Student: The target is the head decoration protein.

Target sequence: MPKQLMTTLGSLELDNLFAGSTADVVVGTVTLKEGKVYKHGTVLGYIDAEHKADIVDSTKSDGTERPYGILADTKDATSGDVIAEIYFTGEFNKAALTFGGTDTAETHQRVLREIGIFLSTNQKA

Starting nanobody sequence: QVQLVESGGGLVQAGDSLTLSCAASGRTSSIGSIGWFRQHPGKEREFVASILWNVEITYYADSVKGRFTISRDDVKNMVYLQMNSLKPEDTAVYYCAASRSYLRMKSASDADYWGQGTQVTVSS

Predicted complex (target, then binder):
């Protein structure tokens, strides 16, 4: 087993999906609301009244105006709700993320940071 | 906003068990991690145990491992601390605390929301 300080949550060897060799990644699940295809990397909000997620959109007032997590895999929910894996924490390439409406990374990056999601631009030589 | 209300504290004998409860209300979808801190007389609040809100991952301070168990009732938005084999050194005010982040709470400064505290006294 890795040391406690290295493996408290989302050990890098077990949960490293982006270039996050130095960041913990917490993975969970959520129900995606029916009605659309959700791309991997979609930033999701949580509809409080329905206990389901939909794409984040700052113009809403149902809870989806605030980010909840990032969708791990593309899911087709056009014919019904779908259970999906999401990232609650980690470091992500902002250019790979999808937001609702006219929202951008700048719209949500402060709240994302508060919940443990950090945005950067992947700049590899 | 999130409100946290503790209950279940009291006076018990060494070796006894006690269950603390924390009721979360308000916008609970904003909770990432939730758990318990305690404050001994004249000391700073110290971490006891926590659980990630929508993930079954728990953390414990070394001093309580094997004796305390944290759990959650996701229907009732309740968090419980089962305290077994209580010792006089467990005497403290116990606080429910929560963070908006799913990153582990390690110190009191990581918490965004606090309950009022409940006294636990363990007599010899």
């Amino acid at each position: 087993m890795p040391k406690q300080l290295m493996t408290t949550l989302g050990s890098l060897e077990l949960d490293n999906l982006f270039a996050g060799s130095t960041a913990d990644v917490v993975v969970g699940t959520v129900t995606l609301k029916e009605g659309k295809v959700y791309k991997h990397g979609t930033v999701l909000g949580y509809i409080d009244a329905e206990h389901k997620a939909d794409i984040v959109d700052s113009t809403k007032s149902d809870g989806t105006e605030r980010p909840y997590g990032i969708l791990a895999d593309t899911k087709d929910a056009t014919s019904g709700d779908v259970i999906a894996e999401i990232y609650f924490t980690g470091e992500f390439n902002k250019a790979a993320l999808t937001f609702g409406g006219t929202d951008t990374a700048e719209t949500h990056q402060r709240v994302l940071r508060e919940i443990g999601i950090f945005l950067s631009t992947n700049q590899k030589a | 906003q999130v409100q946290l209300v503790e209950s279940g504290g009291g006076l018990v004998q060494a070796g006894d068990s006690l269950t603390l409860s924390c009721a979360a209300s308000g916008r609970t979808s904003s909770i990432g991690s939730i758990g318990w801190f305690r404050q001994h007389p004249g000391k700073e609040r110290e971490f006891v145990a926590s659980i990630l809100w929508n993930v079954e991952i728990t953390y414990y301070a070394d001093s309580v491992k094997g004796r305390f168990t944290i759990s959650r009732d996701d229907v009732k938005n309740m968090v419980y601390l089962q305290m077994n084999s209580l010792k006089p050194e467990d005497t403290a005010v116990y606080y429910c605390a929560a963070s908006r982040s799913y990153l582990r709470m390690k110190s009191a400064s990581d918490a965004d929301y606090w309950g009022q505290g409940t006294q636990v006294t363990v007599s010899s």

Every structure and binding outcome here is computed rather than measured.

Tell me what p.Tyr102Arg does to affinity for the target.

Tutor: It sharply lowers predicted affinity. The binder's Tyr102 (numbered sequentially along the chain) sits in CDR3, against the target's Val26 and Phe88. With arginine, no reliable pose emerges. Trading an aromatic ring for a flexible, charged chain seems to go uncompensated in this setting.

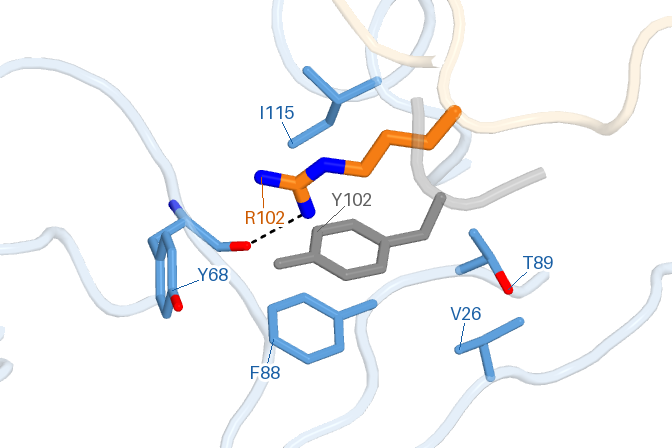
The p.Tyr102Arg site, with the old side chain gray, the new one orange, and target residues including Val26 and Phe88 blue. Here and below, any dashes link polar atoms that lie close in one sampled model; the discussion ignores those that don't recur across predictions.

Student: How does p.Asn54Gly with p.Tyr102Arg alter the interaction?

Tutor: The modelled interaction is greatly diminished. Asn54, in the binder's CDR2, hydrogen-bonds to target Tyr68 and touches Phe88. Glycine has no side chain for either job, and the binder's placement becomes uncertain. Since p.Tyr102Arg does similar harm alone, glycine's share is unclear.

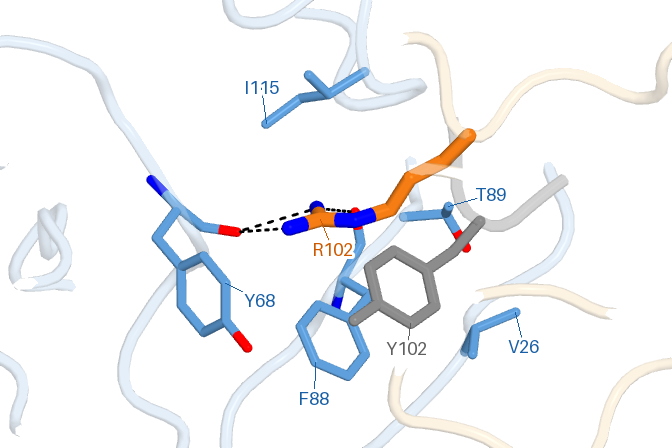
This variant's p.Tyr102Arg mutation, with target Val26, Tyr68 and Phe88.

Student: What's the verdict on p.Arg100Tyr with p.Tyr102Arg?

Tutor: Unfavourable, with much weaker predicted binding. The binder's CDR3 gives up both Arg100's salt bridge to target Glu114 and Tyr102's ring against Val26 and Phe88. No dependable arrangement replaces them.

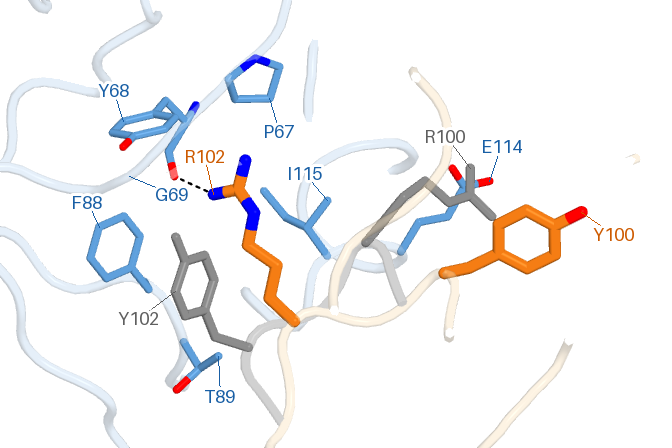
The p.Arg100Tyr and p.Tyr102Arg sites, with target Phe88, Glu114 and Ile115.

Student: What is the expected effect of p.Arg100Tyr alone?

Tutor: It is expected to diminish binding, though less severely. Tyrosine cannot reproduce arginine's charge pairing with target Glu114, and the pose is uncertain. The starting design may depend on that salt bridge.

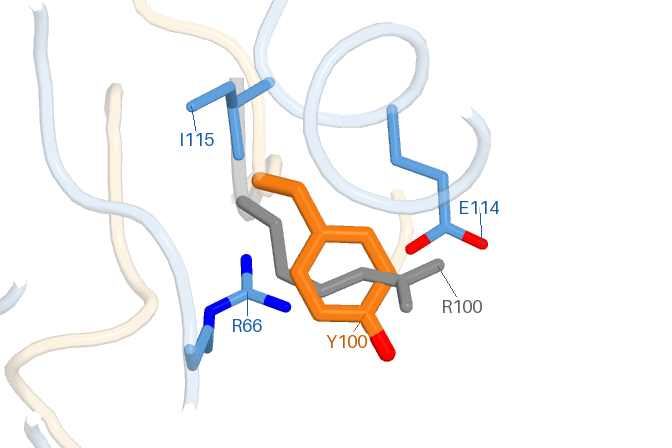
The p.Arg100Tyr site, with target Arg66, Glu114 and Ile115.

Student: Is p.Tyr59Asn a good or bad idea for binding?

Tutor: A bad idea; predicted binding drops steeply. The binder's Tyr59, in CDR2, only grazes target Leu9, yet asparagine leaves no convincing pose. So slight a contact doesn't explain the loss; perhaps the ring supports the binder's own loops.

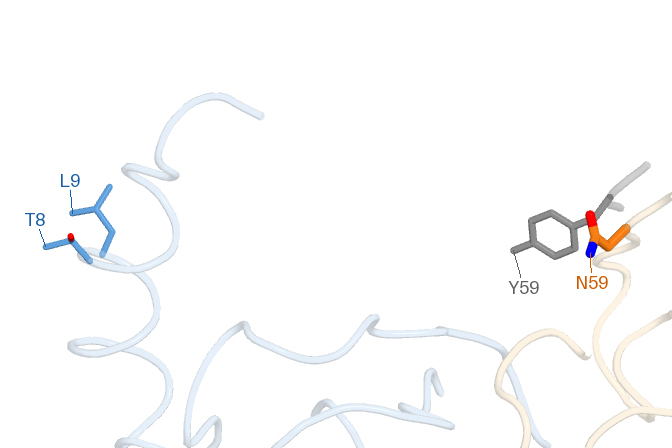
The p.Tyr59Asn site, with target Thr8 and Leu9.

Student: Tell me what p.Ser101Thr does to affinity.

Tutor: It lowers computed affinity considerably. Ser101, in the binder's CDR3, nestles against target Ile115 and hydrogen-bonds to its backbone. Threonine keeps a hydroxyl, but the docking becomes unreliable, possibly because its extra methyl crowds a close approach.

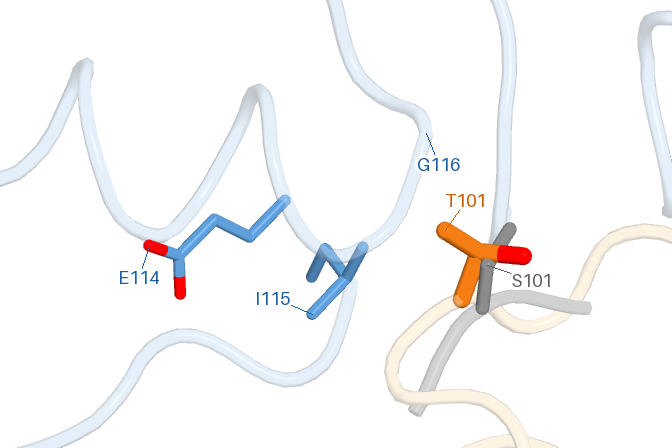
The p.Ser101Thr site, with target Glu114, Ile115 and Gly116.

Student: How does p.Leu52Met alter the interaction?

Tutor: The predicted interaction is much diminished. The binder's Leu52, in CDR2, rests on target Val26. Methionine is also hydrophobic but yields no trustworthy pose, suggesting that leucine's branched, less flexible shape matters.

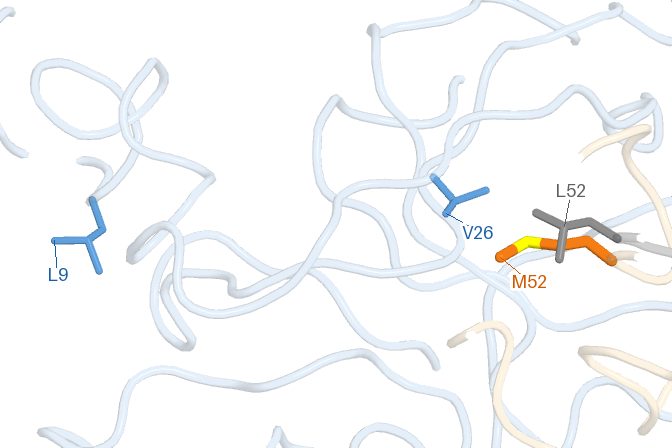
The p.Leu52Met site, with target Leu9 and Val26.

Student: What's the verdict on p.Val55Ile with p.Tyr102Arg?

Tutor: Unfavourable, with far weaker modelled binding. The binder's Val55, in CDR2, and Tyr102 both lean on target Phe88, and changing them leaves the complex unsettled. Isoleucine's extra carbon doesn't rescue the arginine, though its own effect is unknown.

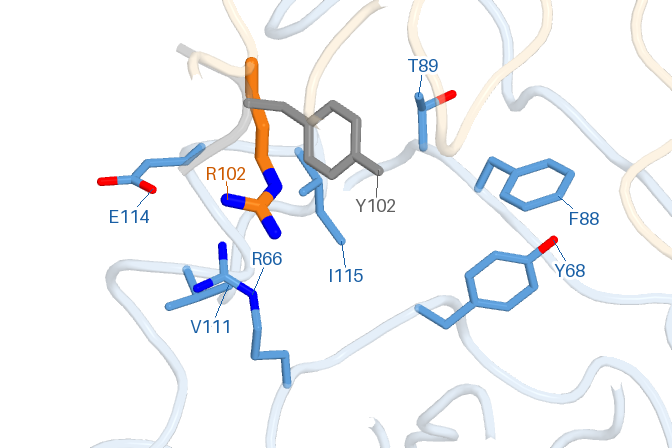
This variant's p.Tyr102Arg mutation, with target Tyr68, Phe88 and Ile115.

Student: What is the expected effect of p.Leu103His?

Tutor: It is expected to diminish binding greatly. Leu103, in the binder's CDR3, lies against target Thr89 and Gly116. Histidine gives no clear pose; its flat, polar ring may fit that surface less well than an aliphatic chain.

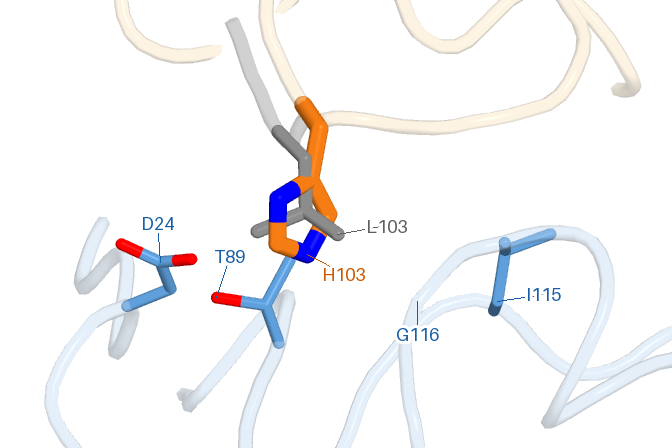
The p.Leu103His site, with target Asp24, Thr89 and Gly116.

Student: Is p.Arg27Trp with p.Leu103Tyr a good or bad idea?

Tutor: A bad idea; computed binding plunges. The binder's Arg27, in CDR1, forms salt bridges with target Asp48 and Glu65, hydrogen-bonds to Gly63's backbone and touches Arg66. Tryptophan removes the charge, while tyrosine adds bulk where Leu103 meets target Thr89 and Gly116. Either could explain why no firm pose remains.

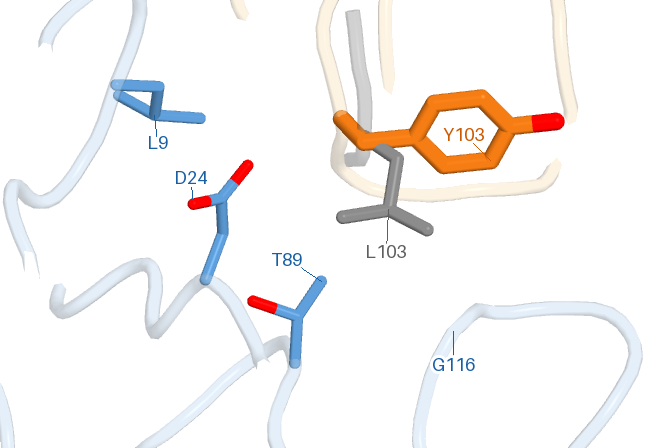
The p.Leu103Tyr site, with the variant laid onto the earlier design's pose beside target Thr89 and Gly116.

Student: Tell me what p.Ser30Lys with p.Ser101Asn does to affinity.

Tutor: The pair lowers predicted affinity sharply, leaving the placement in doubt. The binder's Ser30, in CDR1, just brushes target Arg66, which might repel lysine. Asparagine might disturb Ser101's fit against target Ile115. Their effects can't be separated, and the starting design remains the running best.

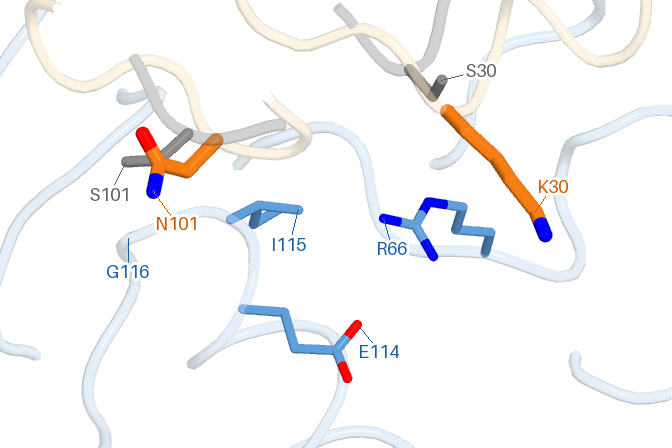
The p.Ser30Lys and p.Ser101Asn sites, with target Arg66, Glu114 and Ile115.

Student: How does p.Ser30Ile with p.Tyr102Arg alter the interaction?

Tutor: The predicted interaction is enhanced, and this variant becomes the running best. Ile30 packs against target Arg66, which serine hardly reaches. Arg102 gives up tyrosine's contact with target Val26 but lies along Phe88, Thr89 and Ile115. It hydrogen-bonds to the backbones of Tyr68 and Phe88, while its own backbone bonds to that of Ile115. The binder's Ser101 shifts from target Ile115 to Glu114's backbone, and its Arg27 loses contact with target Arg66.

Because p.Tyr102Arg fares badly alone, Ile30 makes the difference here, perhaps by steadying a pose in which arginine can reach backbone oxygens. Whether isoleucine helps by itself is untested.

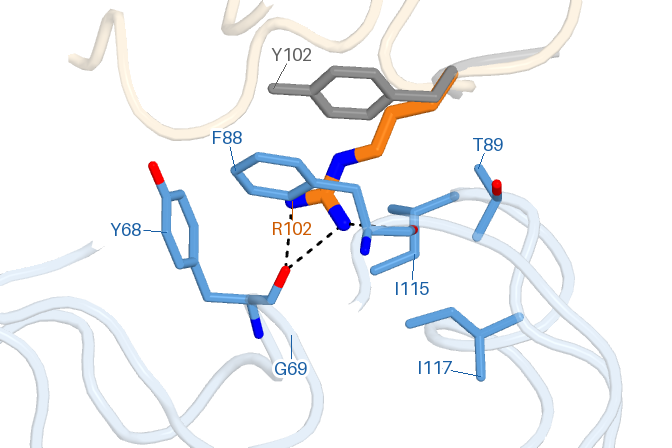
The p.Tyr102Arg site, with the old binder laid onto the new pose among target Tyr68, Phe88, Thr89 and Ile115.

Student: What's the verdict on p.Arg100Tyr in this running best?

Tutor: Favourable: predicted binding improves, and the mutation is carried forward. Tyr100 still rests against target Glu114, without the salt bridge, and the binder's Ser101 loses its hydrogen bond to that residue. Those losses don't explain a gain. The same mutation hurts the starting design, so perhaps Ile30 and Arg102 now anchor the binder well enough to make the charge dispensable.

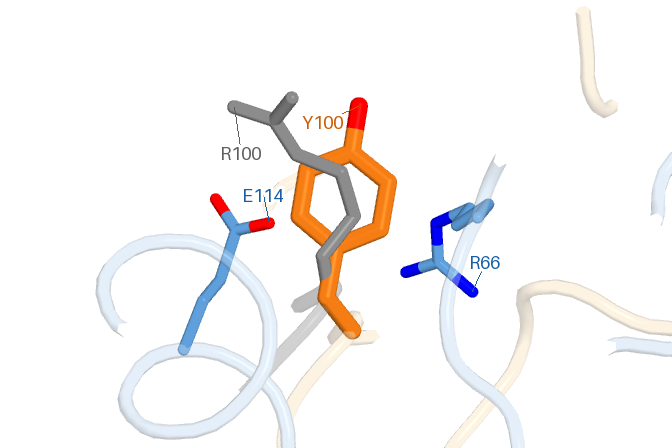
The p.Arg100Tyr site, with target Arg66 and Glu114.

Student: What is the expected effect of p.Asp112Asn?

Tutor: It is expected to enhance binding, so it joins the running best. Neither aspartate nor asparagine at this CDR3 position keeps steady contact with the target, so contacts offer no explanation. Removing a negative charge may influence the loop's shape or the binder's overall electrostatics.

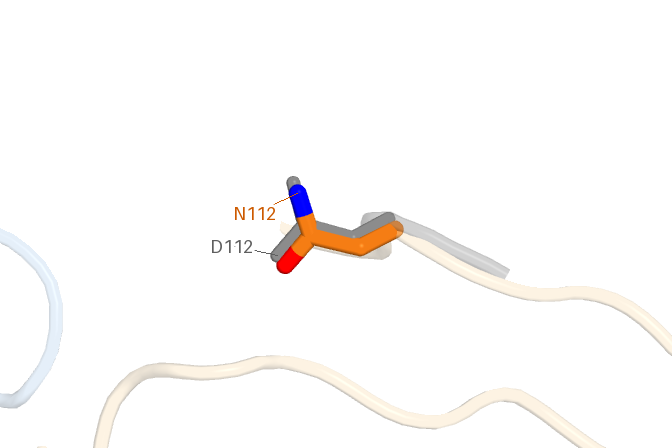
The p.Asp112Asn site, with no target residue near enough to draw.

Student: Is p.Arg102Val a good or bad idea?

Tutor: A bad idea; modelled binding falls far below the running best, so Arg102 stays. Valine's short, nonpolar side chain cannot make arginine's hydrogen bonds to the backbones of target Tyr68 and Phe88. That probably accounts for the lack of a credible pose.

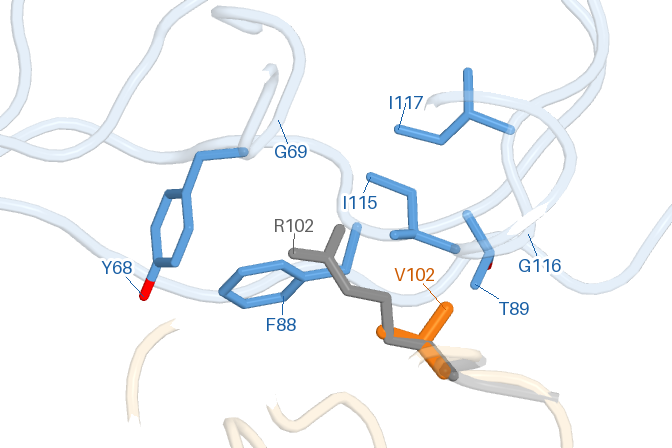
The p.Arg102Val site, with the variant laid onto the earlier design's pose among target Tyr68, Phe88 and Ile115.

Student: Tell me what p.Ile30Glu does to affinity.

Tutor: It greatly lowers predicted affinity, so Ile30 stays. Glutamate still lies against target Arg66, while the binder's Arg27 loses its packing against target Asp48. That small change hardly explains the drop. An acid beside arginine looks attractive, but the target's Asp48 and Glu65 belong to the same patch and may repel it.

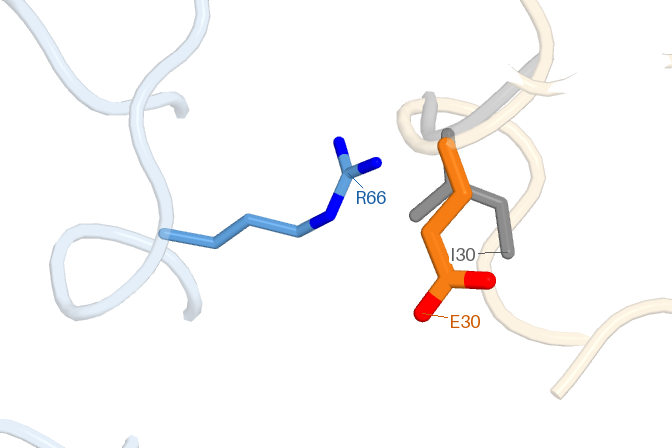
The p.Ile30Glu site, with target Arg66.

Student: Which design is best overall?

Tutor: The one carrying p.Ser30Ile, p.Arg100Tyr, p.Tyr102Arg and p.Asp112Asn. It is predicted to bind far better than the start, with a confidently modelled interface.

Final sequence: QVQLVESGGGLVQAGDSLTLSCAASGRTSIIGSIGWFRQHPGKEREFVASILWNVEITYYADSVKGRFTISRDDVKNMVYLQMNSLKPEDTAVYYCAASYSRLRMKSASDANYWGQGTQVTVSS

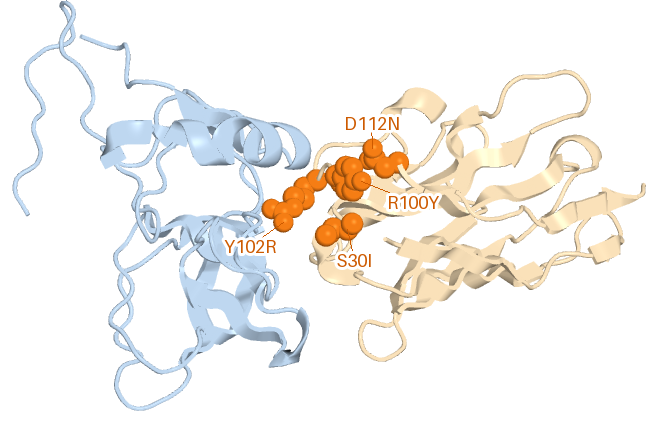
The final complex, with the target pale blue, the binder pale orange, and side chains that differ from the start as orange spheres.

Student: What does this target want from a binder?

Tutor: In CDR1, the predictions favour positively charged Arg27 facing target Asp48 and Glu65, small polar Ser29 meeting Tyr46 and Asp48, and hydrophobic Ile30 against Arg66. In CDR2, aliphatic Leu52, Val55 and Ile57 cover target Val26, while the binder's Asn54 hydrogen-bonds to Tyr68 and joins Val55 against Phe88. Support for positions 27, 29, 54, 55 and 57 comes mainly from modelled contacts, since none is changed alone.

In CDR3, they favour Arg102 bonding to the target's backbone, provided Ile30 accompanies it. With that pair present, tyrosine is preferred at 100, against target Glu114, and neutral asparagine at 112, away from the interface. Aliphatic Leu103 covers target Gly116 and Phe118.

The predictions argue against glutamate at 30, valine at 102, histidine at 103 and asparagine at 59. Even methionine at 52 and threonine at 101, both conservative changes, fare poorly in the starting design. They also caution against discarding a mutation for good, because its effect can reverse once another position changes.